# Nanobody replacements against glycine cleavage system H protein

Target, glycine cleavage system H protein from Flavobacteriaceae: MLQVPKNRYYTKDHLWLQKIGIYDFYVGITDFGQKELGTIDLIELTPKKKLLKEGTSWGVVYGINNILNLMTPFDCVILERNEELQKHITYINTAPYKYWFAILSSKIETASLLTYQEYKELTQ

Starting nanobody binder, numbered sequentially along the chain rather than by an antibody scheme: EVQLVESGGGLVQTGDSLRLSCAASGSISDNVIMAWFRQAPGKQRELVARVRGEDDTAYADFAKVRFTISRDTAKQTVYLQMSSLRPEDTAVYYCAVAEGSRTYWGQGTQVTVSS

Predicted structure:
């Protein structure tokens, strides 16, 4: 049974975004994304890039069944990468909505993102 | 519509080297991710190495010293040069290609390292 929390935004590339300030979002991968990956082996986040252009990759997740590109959802600044993520990699499979990958900042309006209902339709 | 064919596996002795090849049929872009995974008997599949674009490489810890991944973009082929092979390297080795949200897998090639 796929989990899709109601209080978040989603992308077609299997990211969830949780607003944590006026311009700031936690971002991680969805339950669908982690299920498609299977057991996760490696997470690589682009280490020195601060400015991200929509549609470019800012990271990659390698699982036993798939490889998932982390696609930039909108033009943004990456404020922080979760440096502890690799140490807790298995928890992403069991609790994907508790373990964020990065903090993104942008003045974008959330209307350009998918609601939980739209994301459920995309993945079911 | 990408198909991947691994080759180069076989039975070798401890200390030997092998070079695995994976040729892609169909059209792939030059900036895709190409990777090698392996699955030992009774274990889960695991990442061995990956290359992004032409020369951006990364390796699992067990592979860092003994294995080298490389790519020939013109031939749409990725290689895994394995040296100083050990019995614990015995596995089916799989090629994978990731383009956007799609991952393609090969059928696997067996590598068996005897004592």
């Amino acid at each position: 049974m796929l989990q899709v929390p109601k209080n978040r935004y989603y992308t077609k590339d299997h990211l969830w975004l949780q607003k944590i300030g006026i311009y700031d979002f936690y971002v991680g991968i969805t339950d669908f994304g982690q299920k498609e990956l299977g057991t996760i082996d490696l997470i690589e986040l682009t280490p020195k890039k601060k400015l991200l252009k929509e549609g470019t990759s800012w990271g990659v997740v390698y699982g036993i069944n798939n490889i998932l590109n982390l696609m930039t959802p909108f033009d943004c600044v990456i404020l922080e990468r979760n440096e502890e993520l690799q140490k807790h990699i298995t928890y992403i499979n069991t609790a994907p909505y508790k373990y964020w990958f990065a903090i993104l900042s942008s003045k974008i309006e959330t209307a350009s993102l998918l609601t939980y209902q739209e994301y459920k339709e995309l993945t079911q | 519509e990408v198909q991947l064919v691994e080759s180069g596996g076989g039975l070798v002795q401890t200390g030997d080297s092998l070079r695995l090849s994976c040729a892609a049929s169909g059209s792939i872009s030059d900036n895709v991710i190409m990777a090698w995974f392996r699955q030992a008997p009774g274990k889960q599949r695991e990442l061995v190495a990956r290359v992004r674009g032409e020369d951006d490489t990364a390796y699992a810890d067990f592979a860092k010293v003994r294995f080298t991944i490389s790519r020939d973009t013109a031939k749409q082929t990725v290689y895994l040069q394995m040296s100083s092979l050990r019995p614990e390297d015995t596995a089916v080795y799989y090629c994978a290609v990731a383009e956007g949200s799609r991952t393609y897998w090969g059928q696997g090639t067996q590598v068996t390292v005897s004592s």

Every structure and outcome here is a computed prediction, not a laboratory measurement.

## Trial 1: R102→I

Does R102→I rate as positive, negative or null for predicted affinity?

Result: Null, most likely. Neither arginine nor isoleucine at this CDR3 position touches the target consistently, which may explain why removing the charge matters little. The starting binder remains the reference, the best design so far.

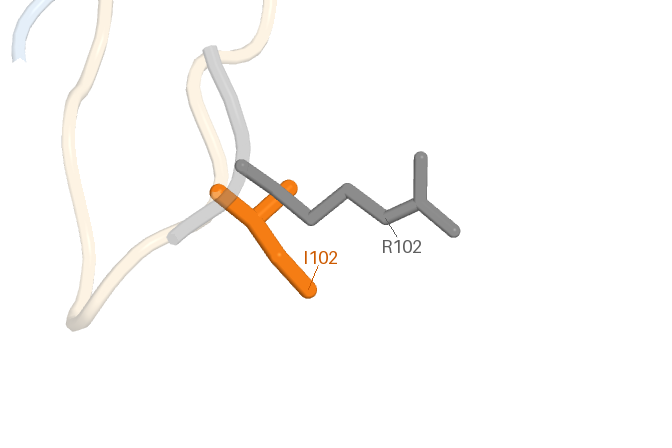
R102→I, with the old side chain gray and the new one orange; target residues, blue in close-ups, are too distant to appear. Here and below, any dashes link polar atoms that lie close in one sampled model; the text counts only contacts that most of the models share.

## Trial 2: R50→Y + R52→K

How is predicted binding affected by R50→Y + R52→K?

Result: Negatively. In CDR2, R50 forms a salt bridge with target E44 and hydrogen-bonds to and packs against target Y62. Tyrosine offers E44 a neutral hydrogen bond and lies against V60 and Y62, while position 52 stays marginal. The binder gains contacts with target N69, but its framework L47 loses target D41 and L42, perhaps the costlier change. Neither replacement is kept.

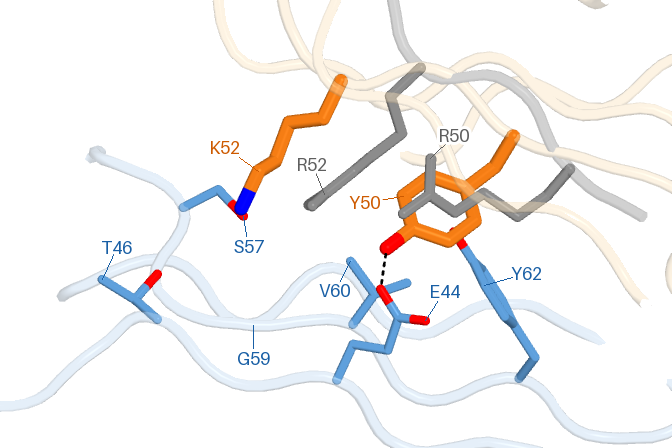
R50→Y + R52→K, with target E44, S57, V60 and Y62.

## Trial 3: T103→R

What is the likely effect of T103→R?

Result: Likely a loss in binding. Arginine preserves this CDR3 residue's hydrogen bonds to target N66 and the I67 backbone, and adds packing on I67. Binder L47, however, stops packing on target D41. The long side chain may disturb the wider fit, and T103 stays.

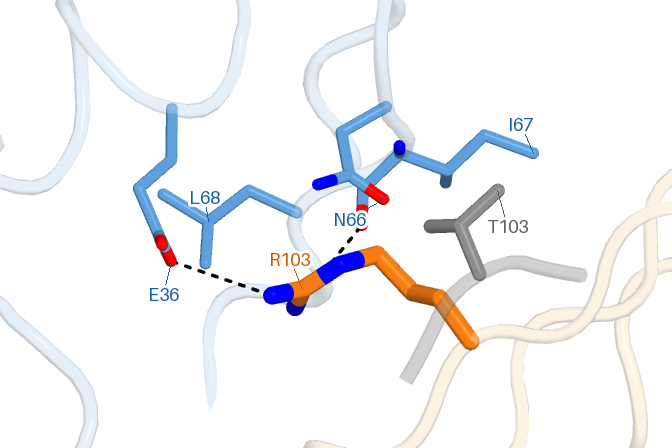
T103→R, with target N66, I67 and L68.

## Trial 4: S101→N + R102→I

Is complex formation predicted to be favoured or disfavoured by S101→N + R102→I?

Result: Favoured. In CDR3, S101 has no lasting contact, whereas the longer asparagine packs against target L68 and N69 and hydrogen-bonds to the N69 backbone. Binder R52 also gains a hydrogen bond to target S57. Since R102→I changes little alone and still makes no contact, N101 probably supplies the gain. Both replacements enter the reference.

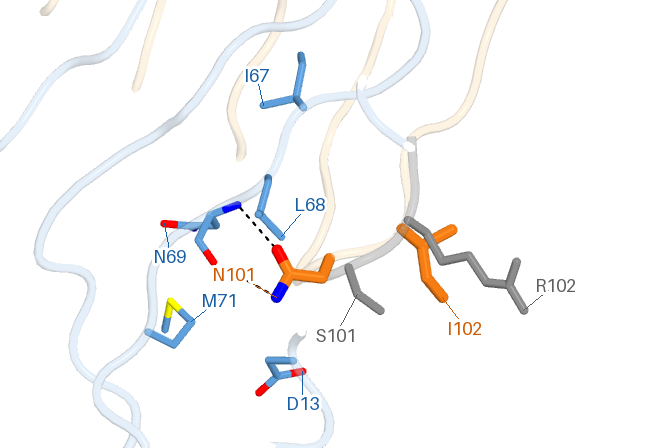
S101→N + R102→I, with target D13, L68 and N69.

## Trial 5: I33→F + R52→F + A98→D

What consequence does I33→F + R52→F + A98→D have for modelled binding?

Result: It becomes much weaker, with no reliable placement of the binder. In the reference, CDR1's I33 covers target V60, Y62 and I67, R52 hydrogen-bonds to target S57, and CDR3's A98 rests on target I67. Bulky rings and a charge beside this hydrophobic patch could each interfere, so the cause is unresolved. All are dropped.

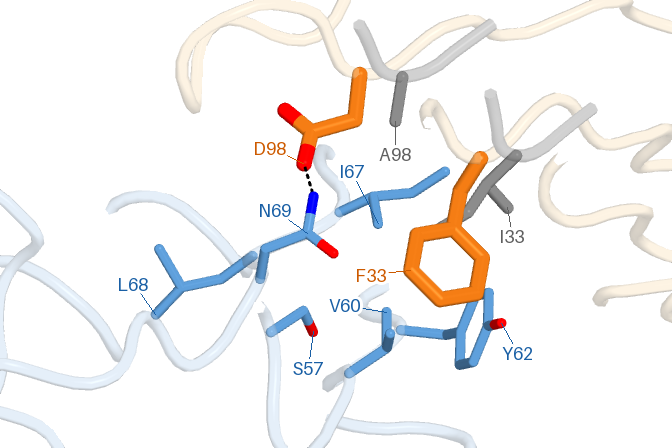
I33→F + A98→D, with target V60, Y62 and I67.

## Trial 6: R50→W

Is R50→W positive, negative or null for predicted affinity?

Result: Strongly negative, most likely. Tryptophan packs on target V60 and Y62 and keeps the Y62 hydrogen bond, but gives up the E44 salt bridge. Binder I33, Q44 and L47 also lose contacts with target I67, T39 and D41, respectively, suggesting that the rigid ring unsettles the interface. R50 stays.

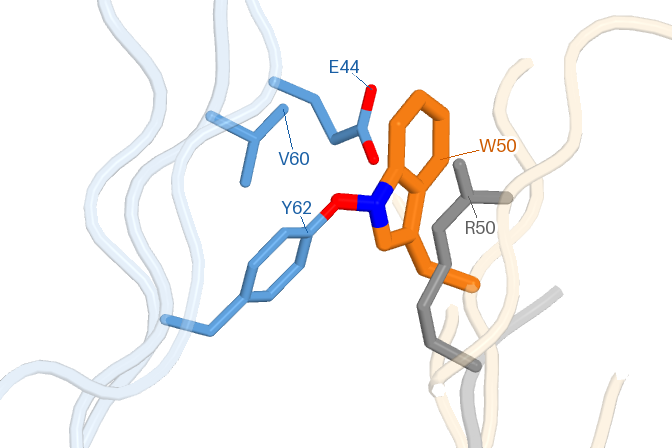
R50→W, with target E44, V60 and Y62.

## Trial 7: A35→M + R50→V

How does modelled binding respond to A35→M + R50→V?

Result: Very negatively. CDR1's A35 only grazes target I67, while methionine packs against both I67 and Y62. V50 retains packing on Y62 but no polar contacts, and binder R52 switches from target S57 to a salt bridge with E44. Binder I33 and F37 both lose I67. Crowding by methionine or the missing Y62 hydrogen bond could be responsible. The pair is discarded.

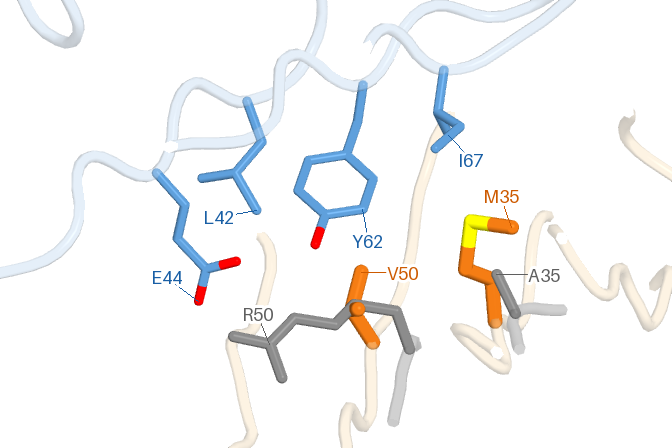
A35→M + R50→V, with target E44, Y62 and I67.

## Trial 8: A98→Y + G100→H

What is A98→Y + G100→H likely to do?

Result: Likely a large loss in binding, and no dependable complex emerges. These small CDR3 residues sit close to the target, A98 against I67 and G100 just brushing N69. Two rings may not fit there, though neither is tested alone. The reference stands.

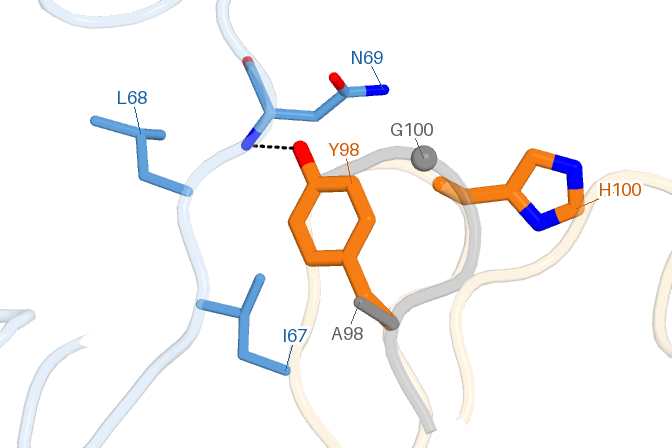
A98→Y + G100→H, with target I67, L68 and N69.

## Trial 9: R52→Q + A96→S

Do the predictions favour or disfavour complex formation after R52→Q + A96→S?

Result: They disfavour it. The shorter glutamine loses R52's hydrogen bond to target S57 and only skims V60. At the base of CDR3, position 96 hardly reaches target I67 as either alanine or serine. The lost bond is a plausible but unproven cause, and neither replacement is kept.

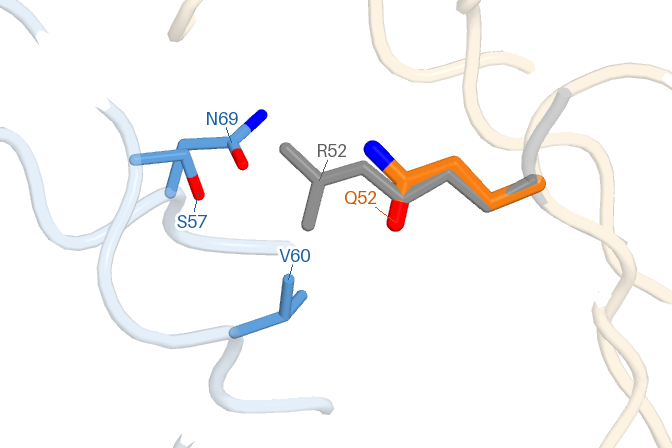
R52→Q, with target S57, V60 and N69.

## Trial 10: A98→V + T103→N

What follows for predicted binding from A98→V + T103→N?

Result: Essentially nothing. V98 packs on target I67 as alanine does. N103 keeps the hydrogen bond to the I67 backbone, adds one to target N66 and packs on I67. Meanwhile, binder I33 loses I67 and framework W105 loses its bond to the target N65 backbone. Gains and losses may cancel, and the reference is unchanged.

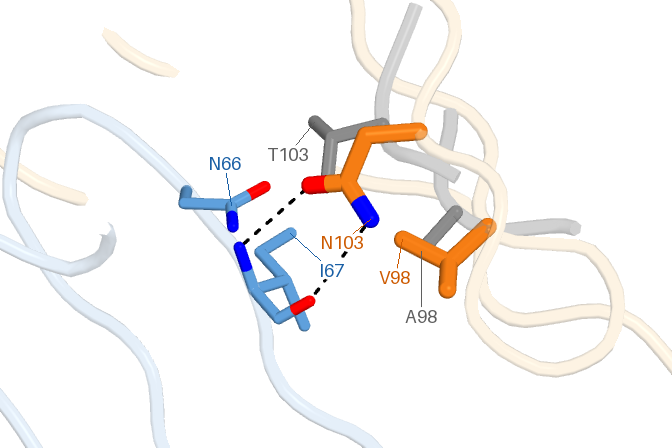
A98→V + T103→N, with target N66 and I67.

## Trial 11: T103→N

Would you rate T103→N as positive, negative or null for predicted affinity?

Result: Positive, most likely. The hydrogen bond to the target I67 backbone persists, while packing moves from N66 to I67. A compact amide may reach I67 without the disturbance seen with arginine. The comparison with trial 10 suggests that V98 cancels this benefit. N103 joins the reference.

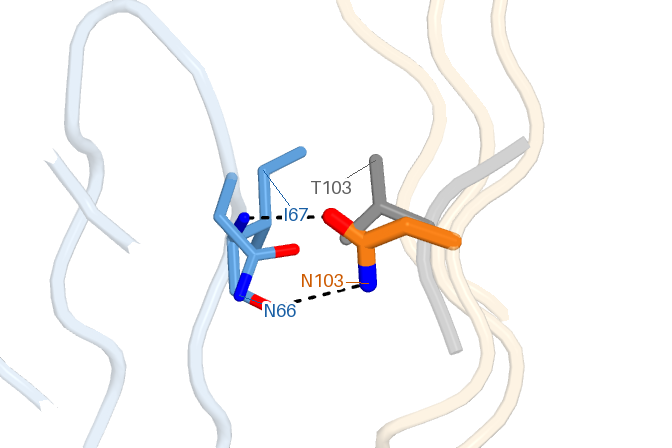
T103→N, with target N66 and I67.

## Trial 12: V32→A + R50→S + G100→L

How is predicted binding affected by V32→A + R50→S + G100→L?

Result: Positively. S50 gives up the salt bridge to target E44 but still hydrogen-bonds to and packs on Y62, so that bridge appears dispensable. CDR1 position 32 remains out of steady contact, and L100 keeps glycine's backbone hydrogen bond to target N69. Binder R52 gains a bond to N69, while I33 leaves Y62. The contacts single out no replacement, and all three enter the reference.

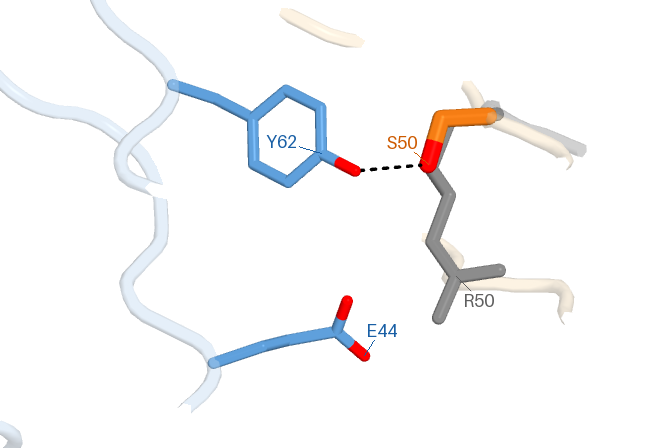
R50→S, with target E44 and Y62.

## Trial 13: A98→V + N101→H + N103→T

What is the likely effect of A98→V + N101→H + N103→T?

Result: Likely a large loss in binding. N101 in the reference hydrogen-bonds to both target D13 and the N69 backbone; histidine holds only D13. T103 keeps its hydrogen bonds but packs on target N66 instead of I67. V98 still touches I67, but binder I33 loses it and L100 loses N69. The damage may be shared, and none is kept.

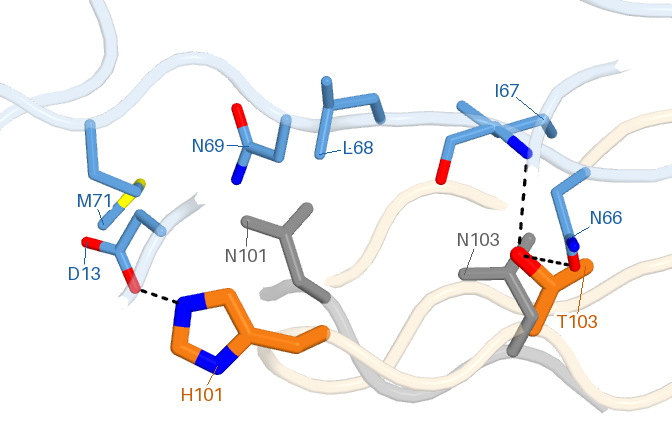
N101→H + N103→T, with target D13, N66, I67 and N69.

## Trial 14: N101→S

Is the modelled complex favoured or disfavoured by N101→S?

Result: Strongly disfavoured. Serine scarcely reaches target D13, and both hydrogen bonds and the packing on N69 disappear. Its hydroxyl seems too short to bridge the partners that asparagine's amide joins. This lone replacement supports the reading of trial 4, and N101 stays.

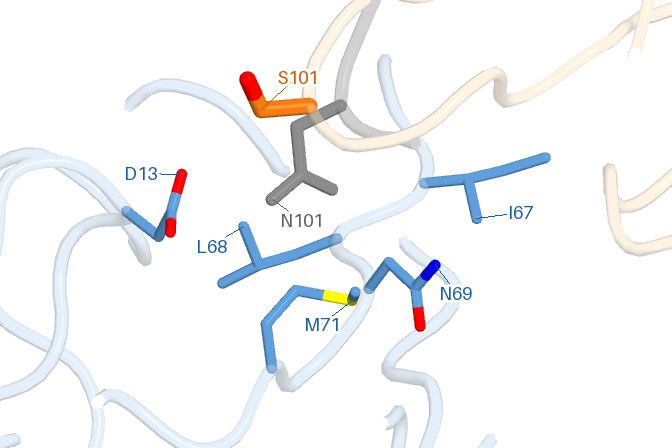
N101→S, with target D13, L68 and N69.

## Trial 15: A58→G + N101→T

What consequence does A58→G + N101→T have for predicted binding?

Result: It becomes much weaker. In CDR2, glycine gives up most of A58's contact with target E44, and T101 loses the bonds to target D13 and N69. The binder shifts, gaining contacts through its N31 but losing the hydrogen bonds from its R45, L47 and R52 to target I64, D41 and N69. Losing the amide probably contributes, as in trial 14. Both replacements are dropped.

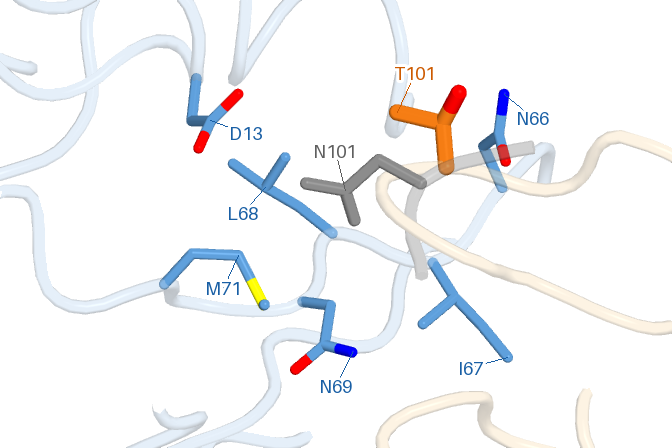
N101→T, with target D13, N66, I67, L68 and N69.

## Trial 16: S50→R + Y59→F + A98→P

Does S50→R + Y59→F + A98→P rate as positive, negative or null for predicted affinity?

Result: Strongly negative, most likely, with no trustworthy binding position. Arginine at 50 is accommodated beside target Y62 in earlier references, and CDR2's Y59 hardly meets target L42. Suspicion therefore falls on proline, which could distort CDR3 where A98 meets target I67, but it is not isolated. The reference stands.

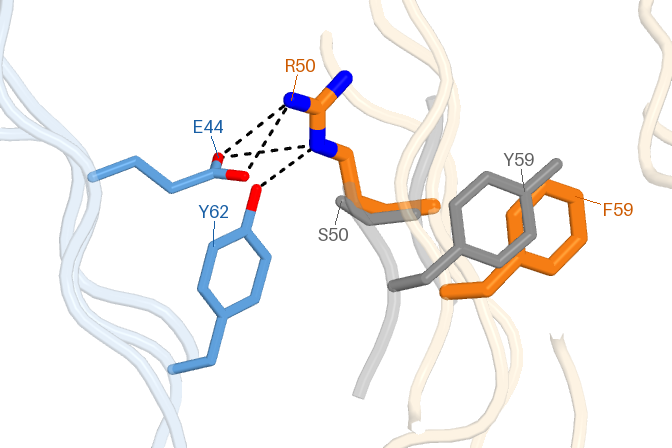
S50→R + Y59→F, with target E44 and Y62.

## Trial 17: A98→V

How is modelled binding affected by A98→V?

Result: Negatively. Valine still packs on target I67, but binder I33 loses that residue, as in both earlier V98 designs, and L100 loses its backbone bond to target N69. The branched side chain probably takes up room its neighbours need. A98 stays.

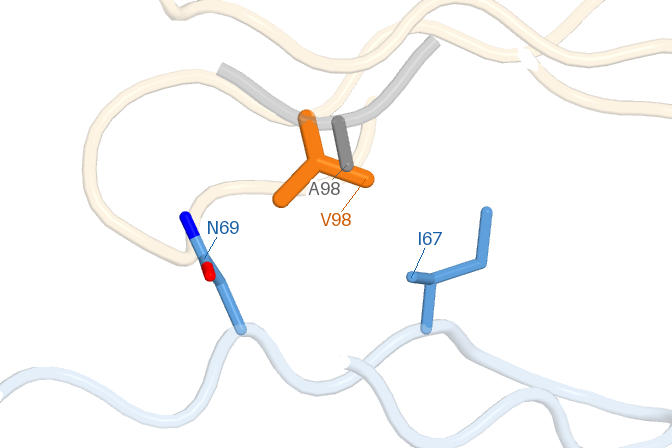
A98→V, with target I67 and N69.

## Trial 18: L100→G + N101→A + N103→Y

What is L100→G + N101→A + N103→Y likely to do?

Result: Likely a large loss in binding, leaving the binder without a credible placement. Glycine at 100 can make the backbone bond to target N69, so the asparagines are the likelier cause. Alanine cannot reproduce N101's side-chain hydrogen bonding, and tyrosine may be too bulky beside target N66 and I67. None is kept.

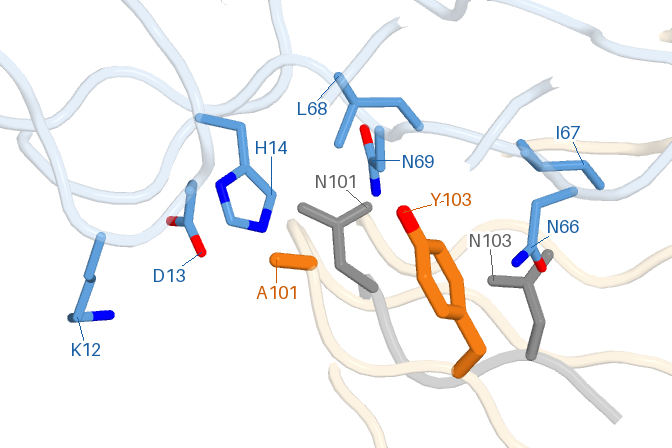
N101→A + N103→Y, with target D13, N66, I67 and N69.

## Trial 19: A58→T + N101→G

Is complex formation predicted to be favoured or disfavoured by A58→T + N101→G?

Result: Strongly disfavoured. T58 adds a hydrogen bond to target E44 and packing on Y62, but G101 has no lasting contact. Binder R45 and L47 also lose their bonds to target I64 and D41. The gains at 58 apparently cannot offset these losses, and the reference is unchanged.

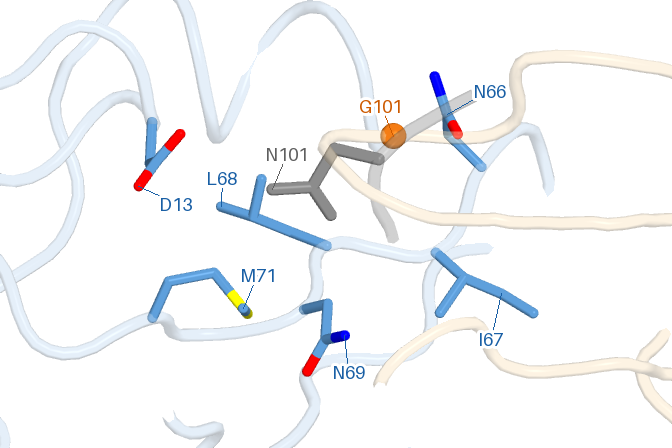
N101→G, with target D13, L68 and N69.

## The final design

The best design is the reference from trial 12, carrying V32→A + R50→S + G100→L + S101→N + R102→I + T103→N. Its interface is modelled confidently, and it is predicted to bind far better than the starting binder.

Final sequence: EVQLVESGGGLVQTGDSLRLSCAASGSISDNAIMAWFRQAPGKQRELVASVRGEDDTAYADFAKVRFTISRDTAKQTVYLQMSSLRPEDTAVYYCAVAELNINYWGQGTQVTVSS

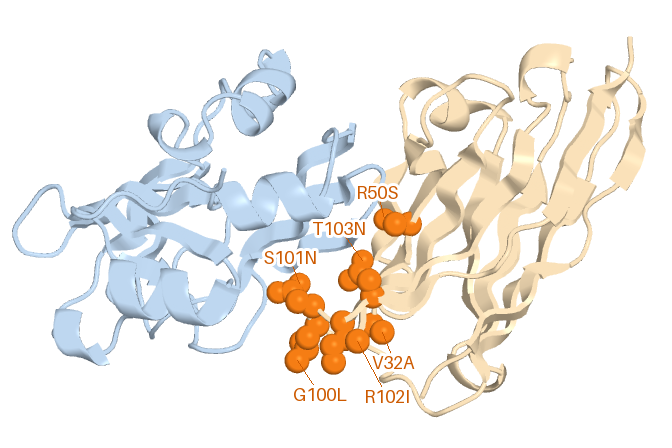
The final complex, with the target pale blue, the binder pale orange and side chains that differ from the start as orange spheres.

## What this target wants

The predictions favour a close hydrophobic fit around target I67, supplied by binder I33, F37 and a small A98. Beside it, they favour compact amides in CDR3: N101 bridges target D13 and the N69 backbone, while N103 engages target N66 and I67. The backbone of binder L100 also holds N69, whereas position 102 tolerates either side chain tried.

In CDR2, the best model has a small hydrogen-bonding S50 against target Y62, a long R52 reaching target S57 and N69, and A58 against target E44, with no need for a salt bridge there. Framework R45, L47 and W105 complete the interface at target I64, D41, L42, Y62 and N65.

The predictions argue against replacing N101, enlarging A98, placing an aromatic ring at 50 or putting a bulky residue at 103. New local contacts tend not to pay when they cost the existing hold on target I67 or D41.